# Designing a minibinder against an ANR family transcriptional regulator

The target is an ANR family transcriptional regulator from Candidatus Sodalis pierantonius.

Target sequence: MNRSLYAHIADSAARCERHGHFDEAESLWRQASEQAVQQENRDWTALRARVCESRRRFLAACPARVKNGGVA

Starting binder sequence: NKIMKRVASLLPLFGKALAGKLSEEEQKAVADQFAALAELAEEAEEAEEEESEEGRRRRRRRRELKETLIELLEDLKIFIASNQ

Computed backbone of the complex, before any changes:
């Protein structure tokens, strides 16, 4: 029995989240939520998406503030 | 809810440590992180689990929520340390 599309997308979202790619992870969690049949899975993935959104916004608004000229 | 109490007790300390060092945007982002922590803590406190596939999944998810809580707290700790 093959895993559902939901499970595949959710696994990908979790991997992106572990790597700190919160913008991609947020998008994937929302896609998993759209595929979720069970309400528990929709609630779970929505919560994960919201957390990734918060971490994405945090990273964007609160980068390391020790830069005194950048290195780029 | 013991996790919620820990988050609530840390929130004022983090706010004071950063209040003089953060822009309004940074303060809102930190506040949003703490709000996410509160939601995670409430979901992680779901009570009983049966010995079923659903019960095992919920236990695993609760464990993952606790790990995420720790990660968010570490994010905040690292940010505070980088601003001291």
């Amino acid at each position: 029995m093959n895993r559902s599309l939901y499970a595949h997308i959710a696994d990908s979202a979790a991997r992106c989240e572990r790597h700190g790619h919160f913008d991609e992870a947020e998008s994937l969690w929302r896609q998993a939520s759209e595929q979720a049949v069970q309400q528990e899975n929709r609630d779970w993935t929505a919560l994960r998406a919201r957390v990734c959104e918060s971490r994405r916004r945090f990273l964007a608004a609160c980068p390391a503030r020790v830069k005194n000229g950048g290195v780029a | 809810n013991k996790i919620m109490k820990r988050v609530a007790s840390l929130l004022p300390l983090f706010g004071k440590a950063l209040a003089g060092k953060l822009s309004e945007e940074e303060q809102k982002a930190v506040a949003d992180q703490f709000a996410a922590l509160a939601e995670l803590a409430e979901e992680a406190e779901e009570a009983e689990e049966e010995e079923s596939e659903e019960g095992r999944r919920r236990r695993r998810r609760r464990r993952e929520l606790k790990e995420t809580l720790i990660e968010l707290l570490e994010d905040l700790k690292i940010f505070i340390a980088s601003n001291q």

Every structure and binding outcome described here is computed, and none has been measured.

Round 1. Changing binder arginine 61 to leucine and aspartate 75 to tyrosine puts the variant far behind the starting design in the prediction. Both positions lie in helix 3. Arg61 originally hydrogen bonds to the target's Tyr6 and Asn41 and rests against its Trp44, while Asp75 forms a salt bridge with target Arg55. The variant cannot be placed reliably on the target. Removing charged anchors from both ends of the contact surface is a plausible cause, but the edits cannot be judged separately.

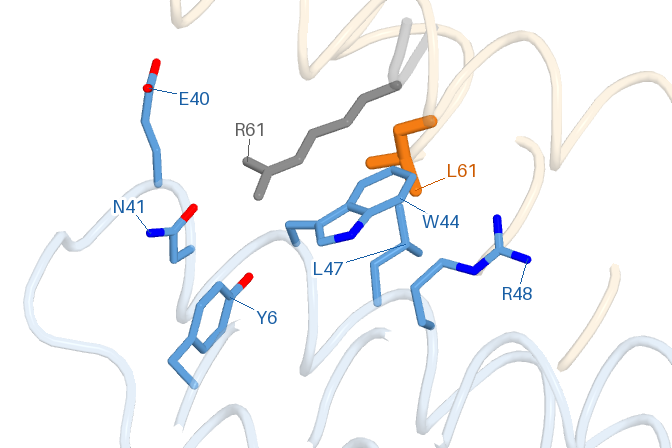
Arginine 61 to leucine near target Tyr6, Asn41 and Trp44, with the variant overlaid on the earlier pose, the old side chain gray, the new one orange and target residues blue. Only one of the repeated predictions is pictured each time, with dashes for its possible hydrogen bonds; only those that persist from model to model count as bonds in the text.

Round 2. With binder leucine 65 changed to proline, predicted binding is much weaker. The leucine, in helix 3, lies against target Trp44 and Leu47, whereas the proline variant has no dependable binding pose. Proline lacks the backbone amide hydrogen that a helix needs, so it probably distorts the helix as well as giving up a good nonpolar fit.

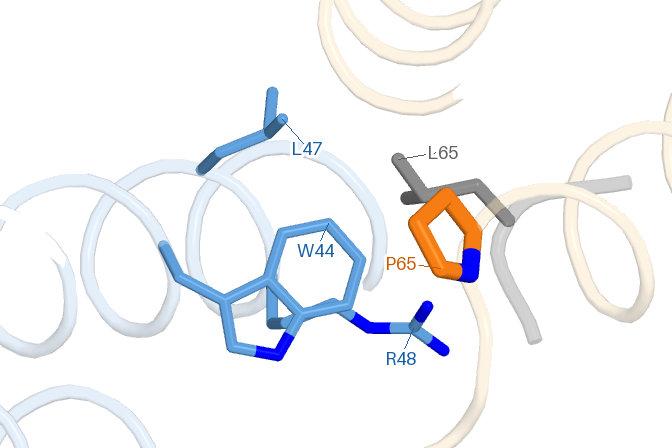
Leucine 65 to proline, shown with target Trp44, Leu47 and Arg48.

Round 3. Binder glutamate 54 goes to aspartate and leucine 65 to phenylalanine, and predicted affinity decreases sharply. Position 54 in helix 3 has no lasting contact in either form. Phe65 still meets target Trp44 and Leu47, but the binder shifts: Met4 in helix 1 reaches those same residues, while Gln33 in helix 2 leaves target Ser54 and Phe58. The ring may fit less well than leucine, although aspartate's poorer helix propensity could also contribute.

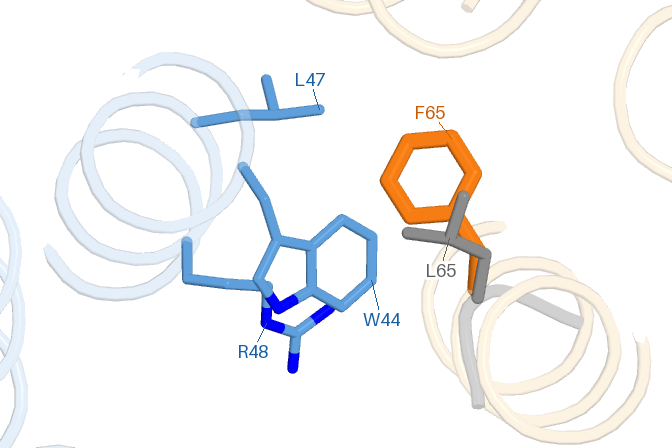
Leucine 65 to phenylalanine beside target Trp44, Leu47 and Arg48.

Round 4. The variant with binder threonine 68 to aspartate and phenylalanine 79 to glutamine comes out far behind in the prediction. In helix 3, the hydrogen bond from position 68 to target Arg48 becomes a salt bridge. However, where Phe79 covers target Phe58, Cys62 and Arg65, glutamine only grazes Cys62, and the pose moves. The new charge pair may be poor compensation for the lost aromatic packing, though neither edit is tested alone.

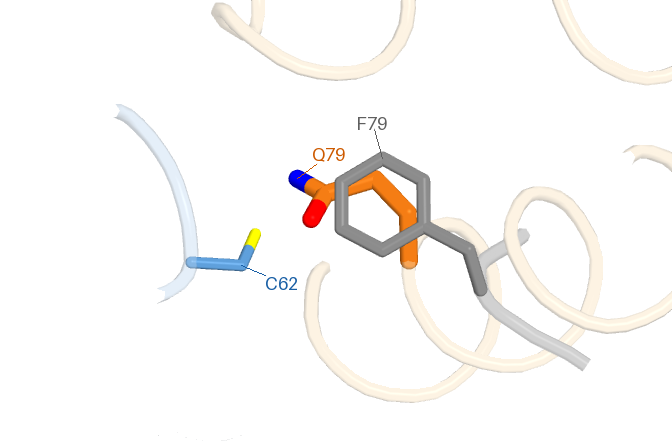
Phenylalanine 79 to glutamine near target Cys62, with the old binder overlaid on the new pose.

Round 5. Predicted binding is weaker after binder arginine 61 is changed to glutamate and leucine 72 to phenylalanine. Glu61 stays against target Trp44 but loses the hydrogen bonds to Tyr6 and Asn41, and it brings a negative charge near target Glu40. Phe72, also in helix 3, extends the leucine's contact with target Arg55 to include Val51 and Ser54. The binder shifts, again bringing Met4 onto the target. Either charge repulsion or added bulk could be responsible for the decline.

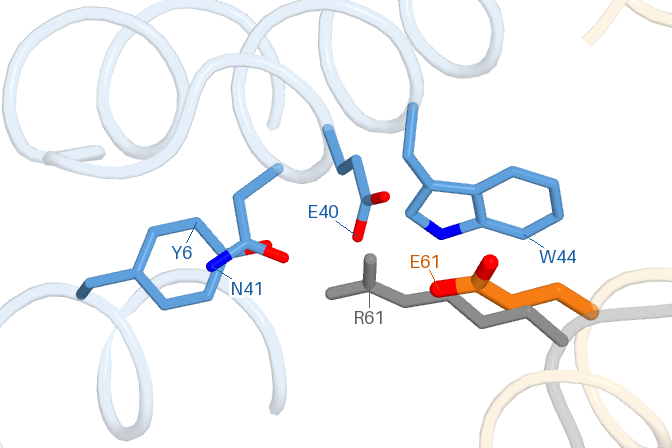
Arginine 61 to glutamate among target Tyr6, Glu40, Asn41 and Trp44.

Round 6. Changing binder alanine 36 to valine brings the variant out ahead in the prediction. The alanine, in helix 2, only brushes target Ser54. Valine fits against Arg50, Val51 and Ser54, and binder Asp32 gains a hydrogen bond to that serine. The slightly larger nonpolar side chain appears to fill space that alanine leaves empty. Val36 is carried forward, and this becomes the best design so far.

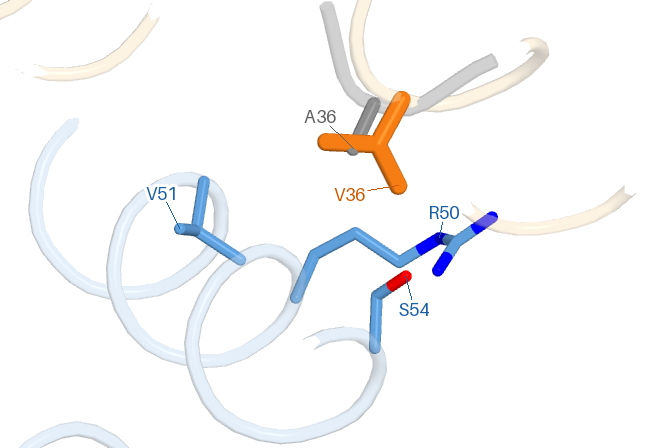
Alanine 36 to valine beside target Arg50, Val51 and Ser54.

Round 7. Binder glutamate 43 to lysine, together with arginine 61 to alanine, greatly decreases predicted affinity relative to the best design so far. Before the edits, Glu43 in helix 2 leans on target Leu47, and Arg61 hydrogen bonds to target Asn41 while lying against Trp44. Afterward no trustworthy pose emerges. Alanine is too short to replace those arginine contacts, but the charge reversal at 43 may share the blame.

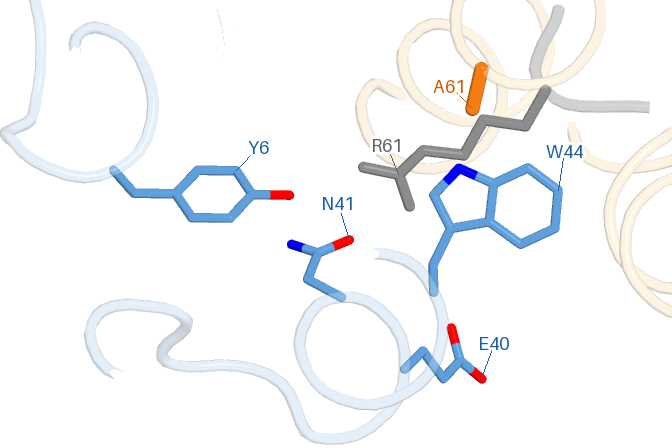
Arginine 61 to alanine, shown with target Tyr6, Glu40, Asn41 and Trp44.

Round 8. When binder alanine 35 becomes lysine, predicted binding is essentially unchanged. The alanine in helix 2 makes no consistent contact, and the lysine merely skims target Arg50. The position seems peripheral enough to tolerate a long, charged side chain without benefiting from it. The edit is not kept.

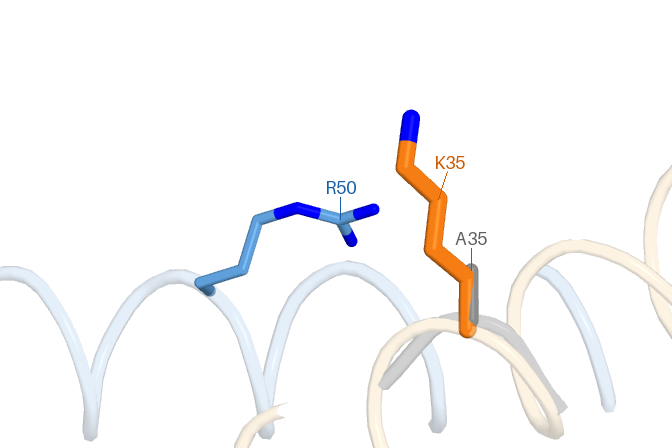
Alanine 35 to lysine near target Arg50.

Round 9. The edit of binder threonine 68 to tyrosine comes out behind in the prediction. Threonine hydrogen bonds to target Arg48. Tyrosine gives this up, hydrogen bonding to target Glu17 instead and lying against Glu17, Val51 and Arg55. Touching more of the target is therefore no guarantee of improvement. Taken with the aspartate in round 4, the result suggests that a small, neutral polar side chain suits this spot.

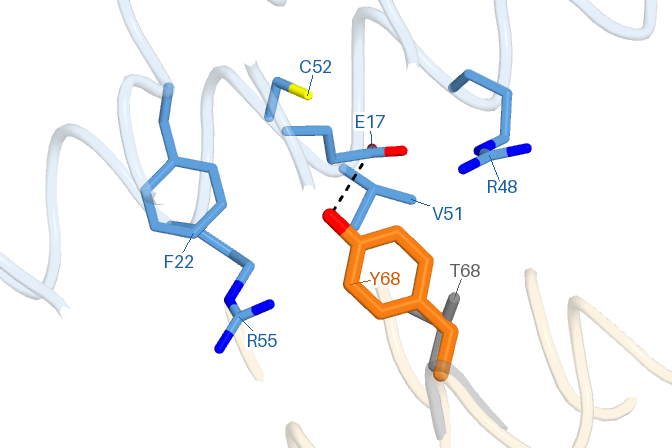
Threonine 68 to tyrosine with target Glu17, Arg48, Val51 and Arg55 among the surrounding residues.

Round 10. Predicted affinity increases when binder glutamine 33 is changed to glutamate and arginine 58 to glycine. Gln33 in helix 2 had hydrogen bonded to target Ser54 and touched Phe58, and Arg58 in helix 3 had formed a salt bridge with target Glu40. Neither replacement holds a steady contact. Instead the binder repositions, so that helix 2 loses contacts and Met4 in helix 1 settles against target Asp43, Trp44 and Leu47.

The edits may favor a better-fitting arrangement that uses helix 1. Met4 also reaches the target in rounds 3 and 5, however, so that contact alone does not explain the gain. Neither edit can be credited separately, and both join Val36 in the best design so far.

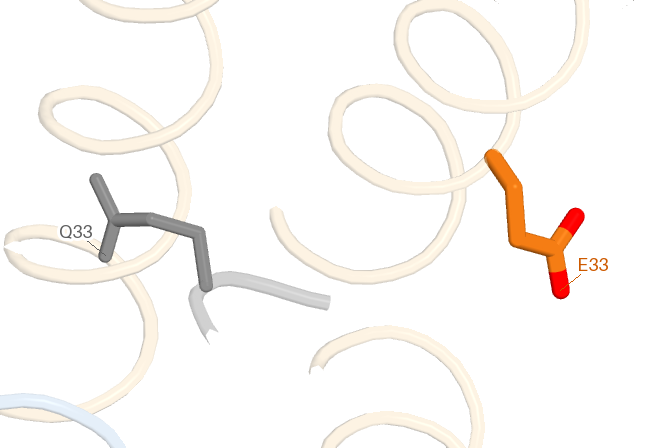
Glutamine 33 to glutamate, with the old binder overlaid on the new pose and no target residue close enough to draw.

Round 11. Changing binder methionine 4 to lysine and alanine 8 to lysine makes predicted binding far weaker. Of methionine's partners on the target, Asp43, Trp44 and Leu47, Lys4 retains only Leu47. Lys8 just reaches Leu47 and lacks the alanine's backbone hydrogen bond to target Arg50. Packing at binder Asp75 and Ile78 suffers too. This face of helix 1 probably accommodates charge poorly, since it covers a largely nonpolar patch beside an arginine.

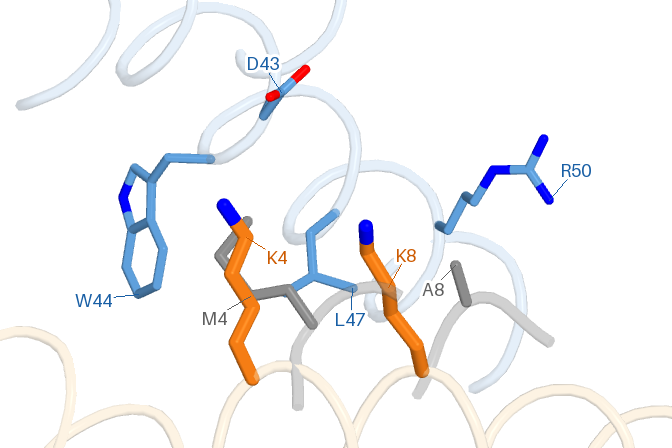
Methionine 4 to lysine and alanine 8 to lysine, facing target Asp43, Trp44, Leu47 and Arg50.

Round 12. With binder leucine 11 to asparagine and phenylalanine 79 to methionine, the design falls far behind in the prediction. Leu11 in helix 1 sits against target Arg50 and Val51, but asparagine makes no stable contact. Met79 keeps the phenylalanine's contact with target Cys62 and adds Phe58. The pose shifts, Met4 leaves the target, and helix 2 regains contacts. Losing the nonpolar leucine plausibly releases helix 1, although the edit at 79 may also matter.

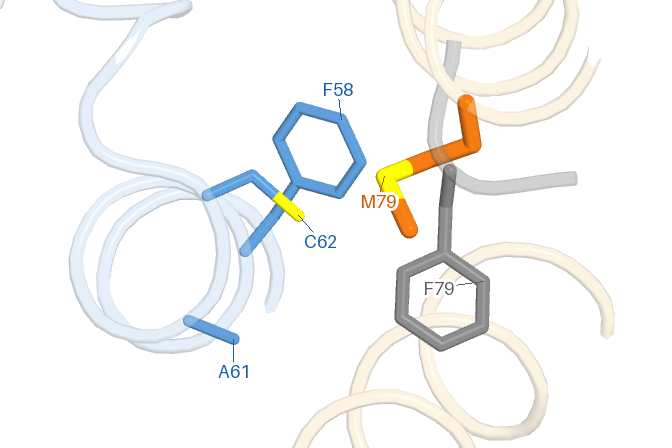
Phenylalanine 79 to methionine beside target Phe58, Ala61 and Cys62.

Round 13. Predicted affinity decreases steeply on changing binder glutamate 74 to phenylalanine. Neither side chain at this helix 3 position engages the target consistently. Nearby, binder Asp75 stops packing against target Arg55 and Ile78 leaves target Phe58, while binder Leu65 and Phe79 pick up contacts with Trp44 and Phe58, respectively. The effect seems indirect, and these rearrangements do not readily explain its size.

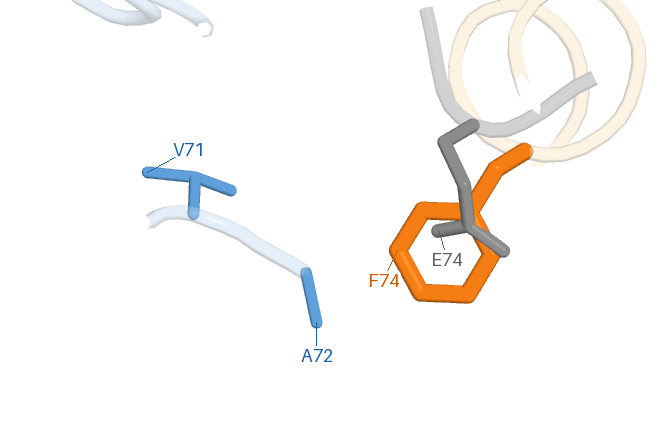
Glutamate 74 to phenylalanine, shown with target Val71 and Ala72.

Round 14. Binder leucine 72 to phenylalanine, this time as a single edit, leaves predicted binding much weaker. As in round 5, the ring reaches target Val51 and Ser54 in addition to the leucine's partner, Arg55. Binder Asp75 loses its packing against Arg55 and gains a salt bridge with target Arg65. The bulkier residue likely disturbs the close fit around Arg55, which would be consistent with the earlier result.

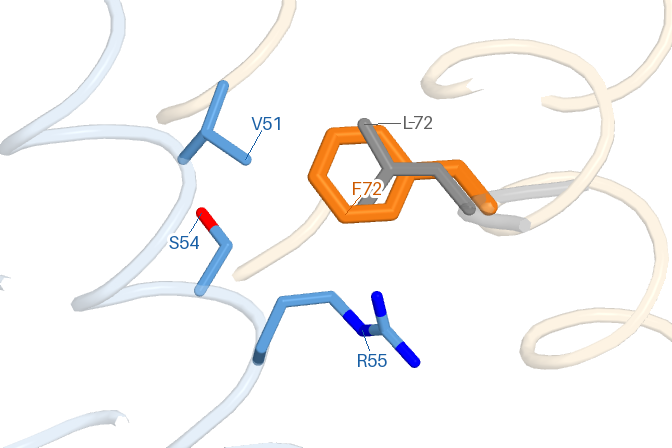
Leucine 72 to phenylalanine against target Val51, Ser54 and Arg55.

Round 15. The variant with binder aspartate 75 to alanine comes out well behind in the prediction, by a large margin. Aspartate lies against target Arg55 and Phe58 and forms a salt bridge with the arginine. Alanine keeps only the Phe58 contact. Because this edit stands alone, it points to the pairing with Arg55 as important, and the tyrosine in round 1 would also have removed that negative charge.

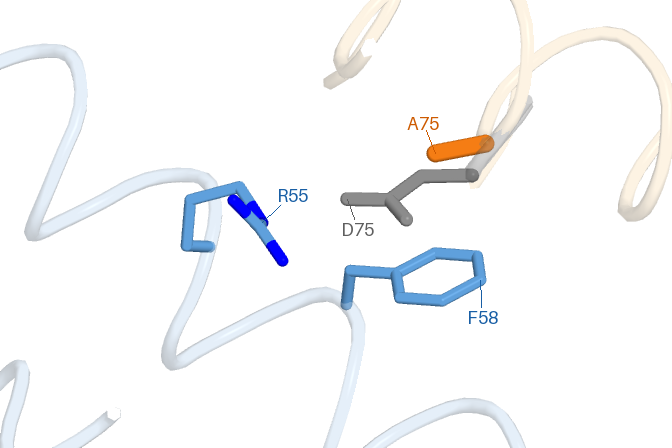
Aspartate 75 to alanine next to target Arg55 and Phe58.

Round 16. Changing binder arginine 61 to glutamine decreases predicted affinity. In the best design so far, the arginine forms a salt bridge with target Glu40, hydrogen bonds to Asn41 and rests on Trp44. Glutamine preserves only the Trp44 contact. Polarity alone seems insufficient: arginine's reach and positive charge probably matter, in keeping with the variants containing leucine, glutamate or alanine here.

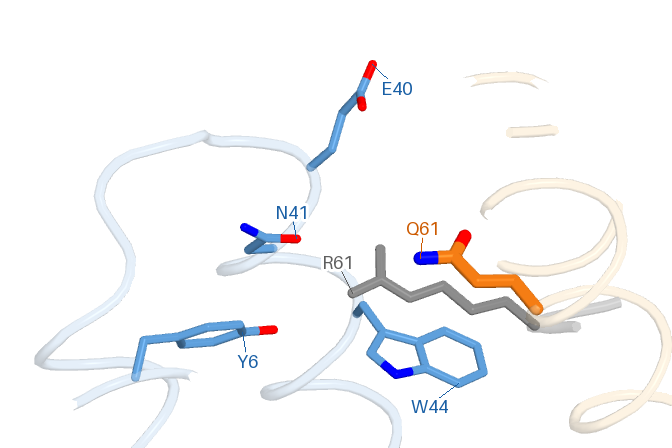
Arginine 61 to glutamine among target Tyr6, Glu40, Asn41 and Trp44.

The best design overall is the one from round 10, which carries glutamine 33 to glutamate, alanine 36 to valine and arginine 58 to glycine. It comes out far ahead of the starting design in the prediction, with a confidently modelled interface.

Final binder sequence: NKIMKRVASLLPLFGKALAGKLSEEEQKAVADEFAVLAELAEEAEEAEEEESEEGRRGRRRRRELKETLIELLEDLKIFIASNQ

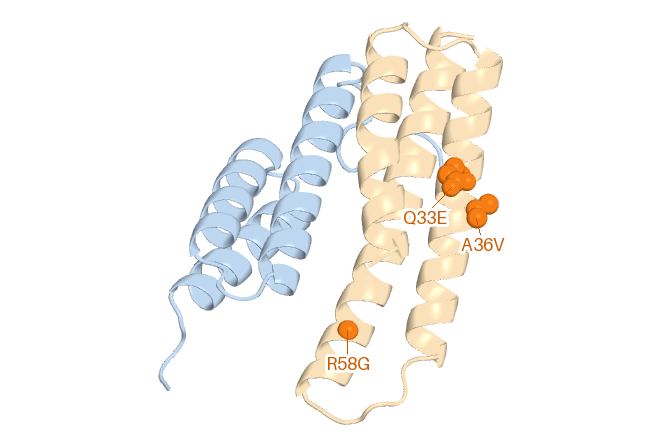
The whole final complex, with the target pale blue, the binder pale orange and the side chains that differ from the start as orange spheres.

The predictions favor a binder that lays helices 1 and 3 along the target's helical surface from Glu40 to Phe58 and on to the loop holding Cys62 and Arg65. Helix 2 makes no steady contact in this arrangement, even at Val36, which helped in the earlier pose.

On helix 1, the predictions favor nonpolar side chains. Binder Met4 and Val7 cover the target patch around Trp44 and Leu47, Leu11 meets Arg50 and Val51, and Phe14 and Leu18 lie against Phe58, though positions 7, 14 and 18 were never varied. A small alanine at 8 accompanies a backbone hydrogen bond to target Arg50.

On helix 3, they favor complementary charge and moderate size. The best-supported choices are arginine at 61 for target Glu40, Asn41 and Trp44, threonine at 68 for Arg48, and leucine at 72 and aspartate at 75 for Arg55. Binder Arg57 and Glu71 add salt bridges to target Glu40 and Arg55, respectively, while the nonpolar Ile78 and Phe79 cover the end near Phe58 and Cys62.

The predictions disfavor removing the charge at binder position 61 or 75, placing proline at 65, and introducing aromatic rings at 68, 72 or 74. Paired edits also caution against lysines at 4 and 8 and polar replacements at 11 or 79.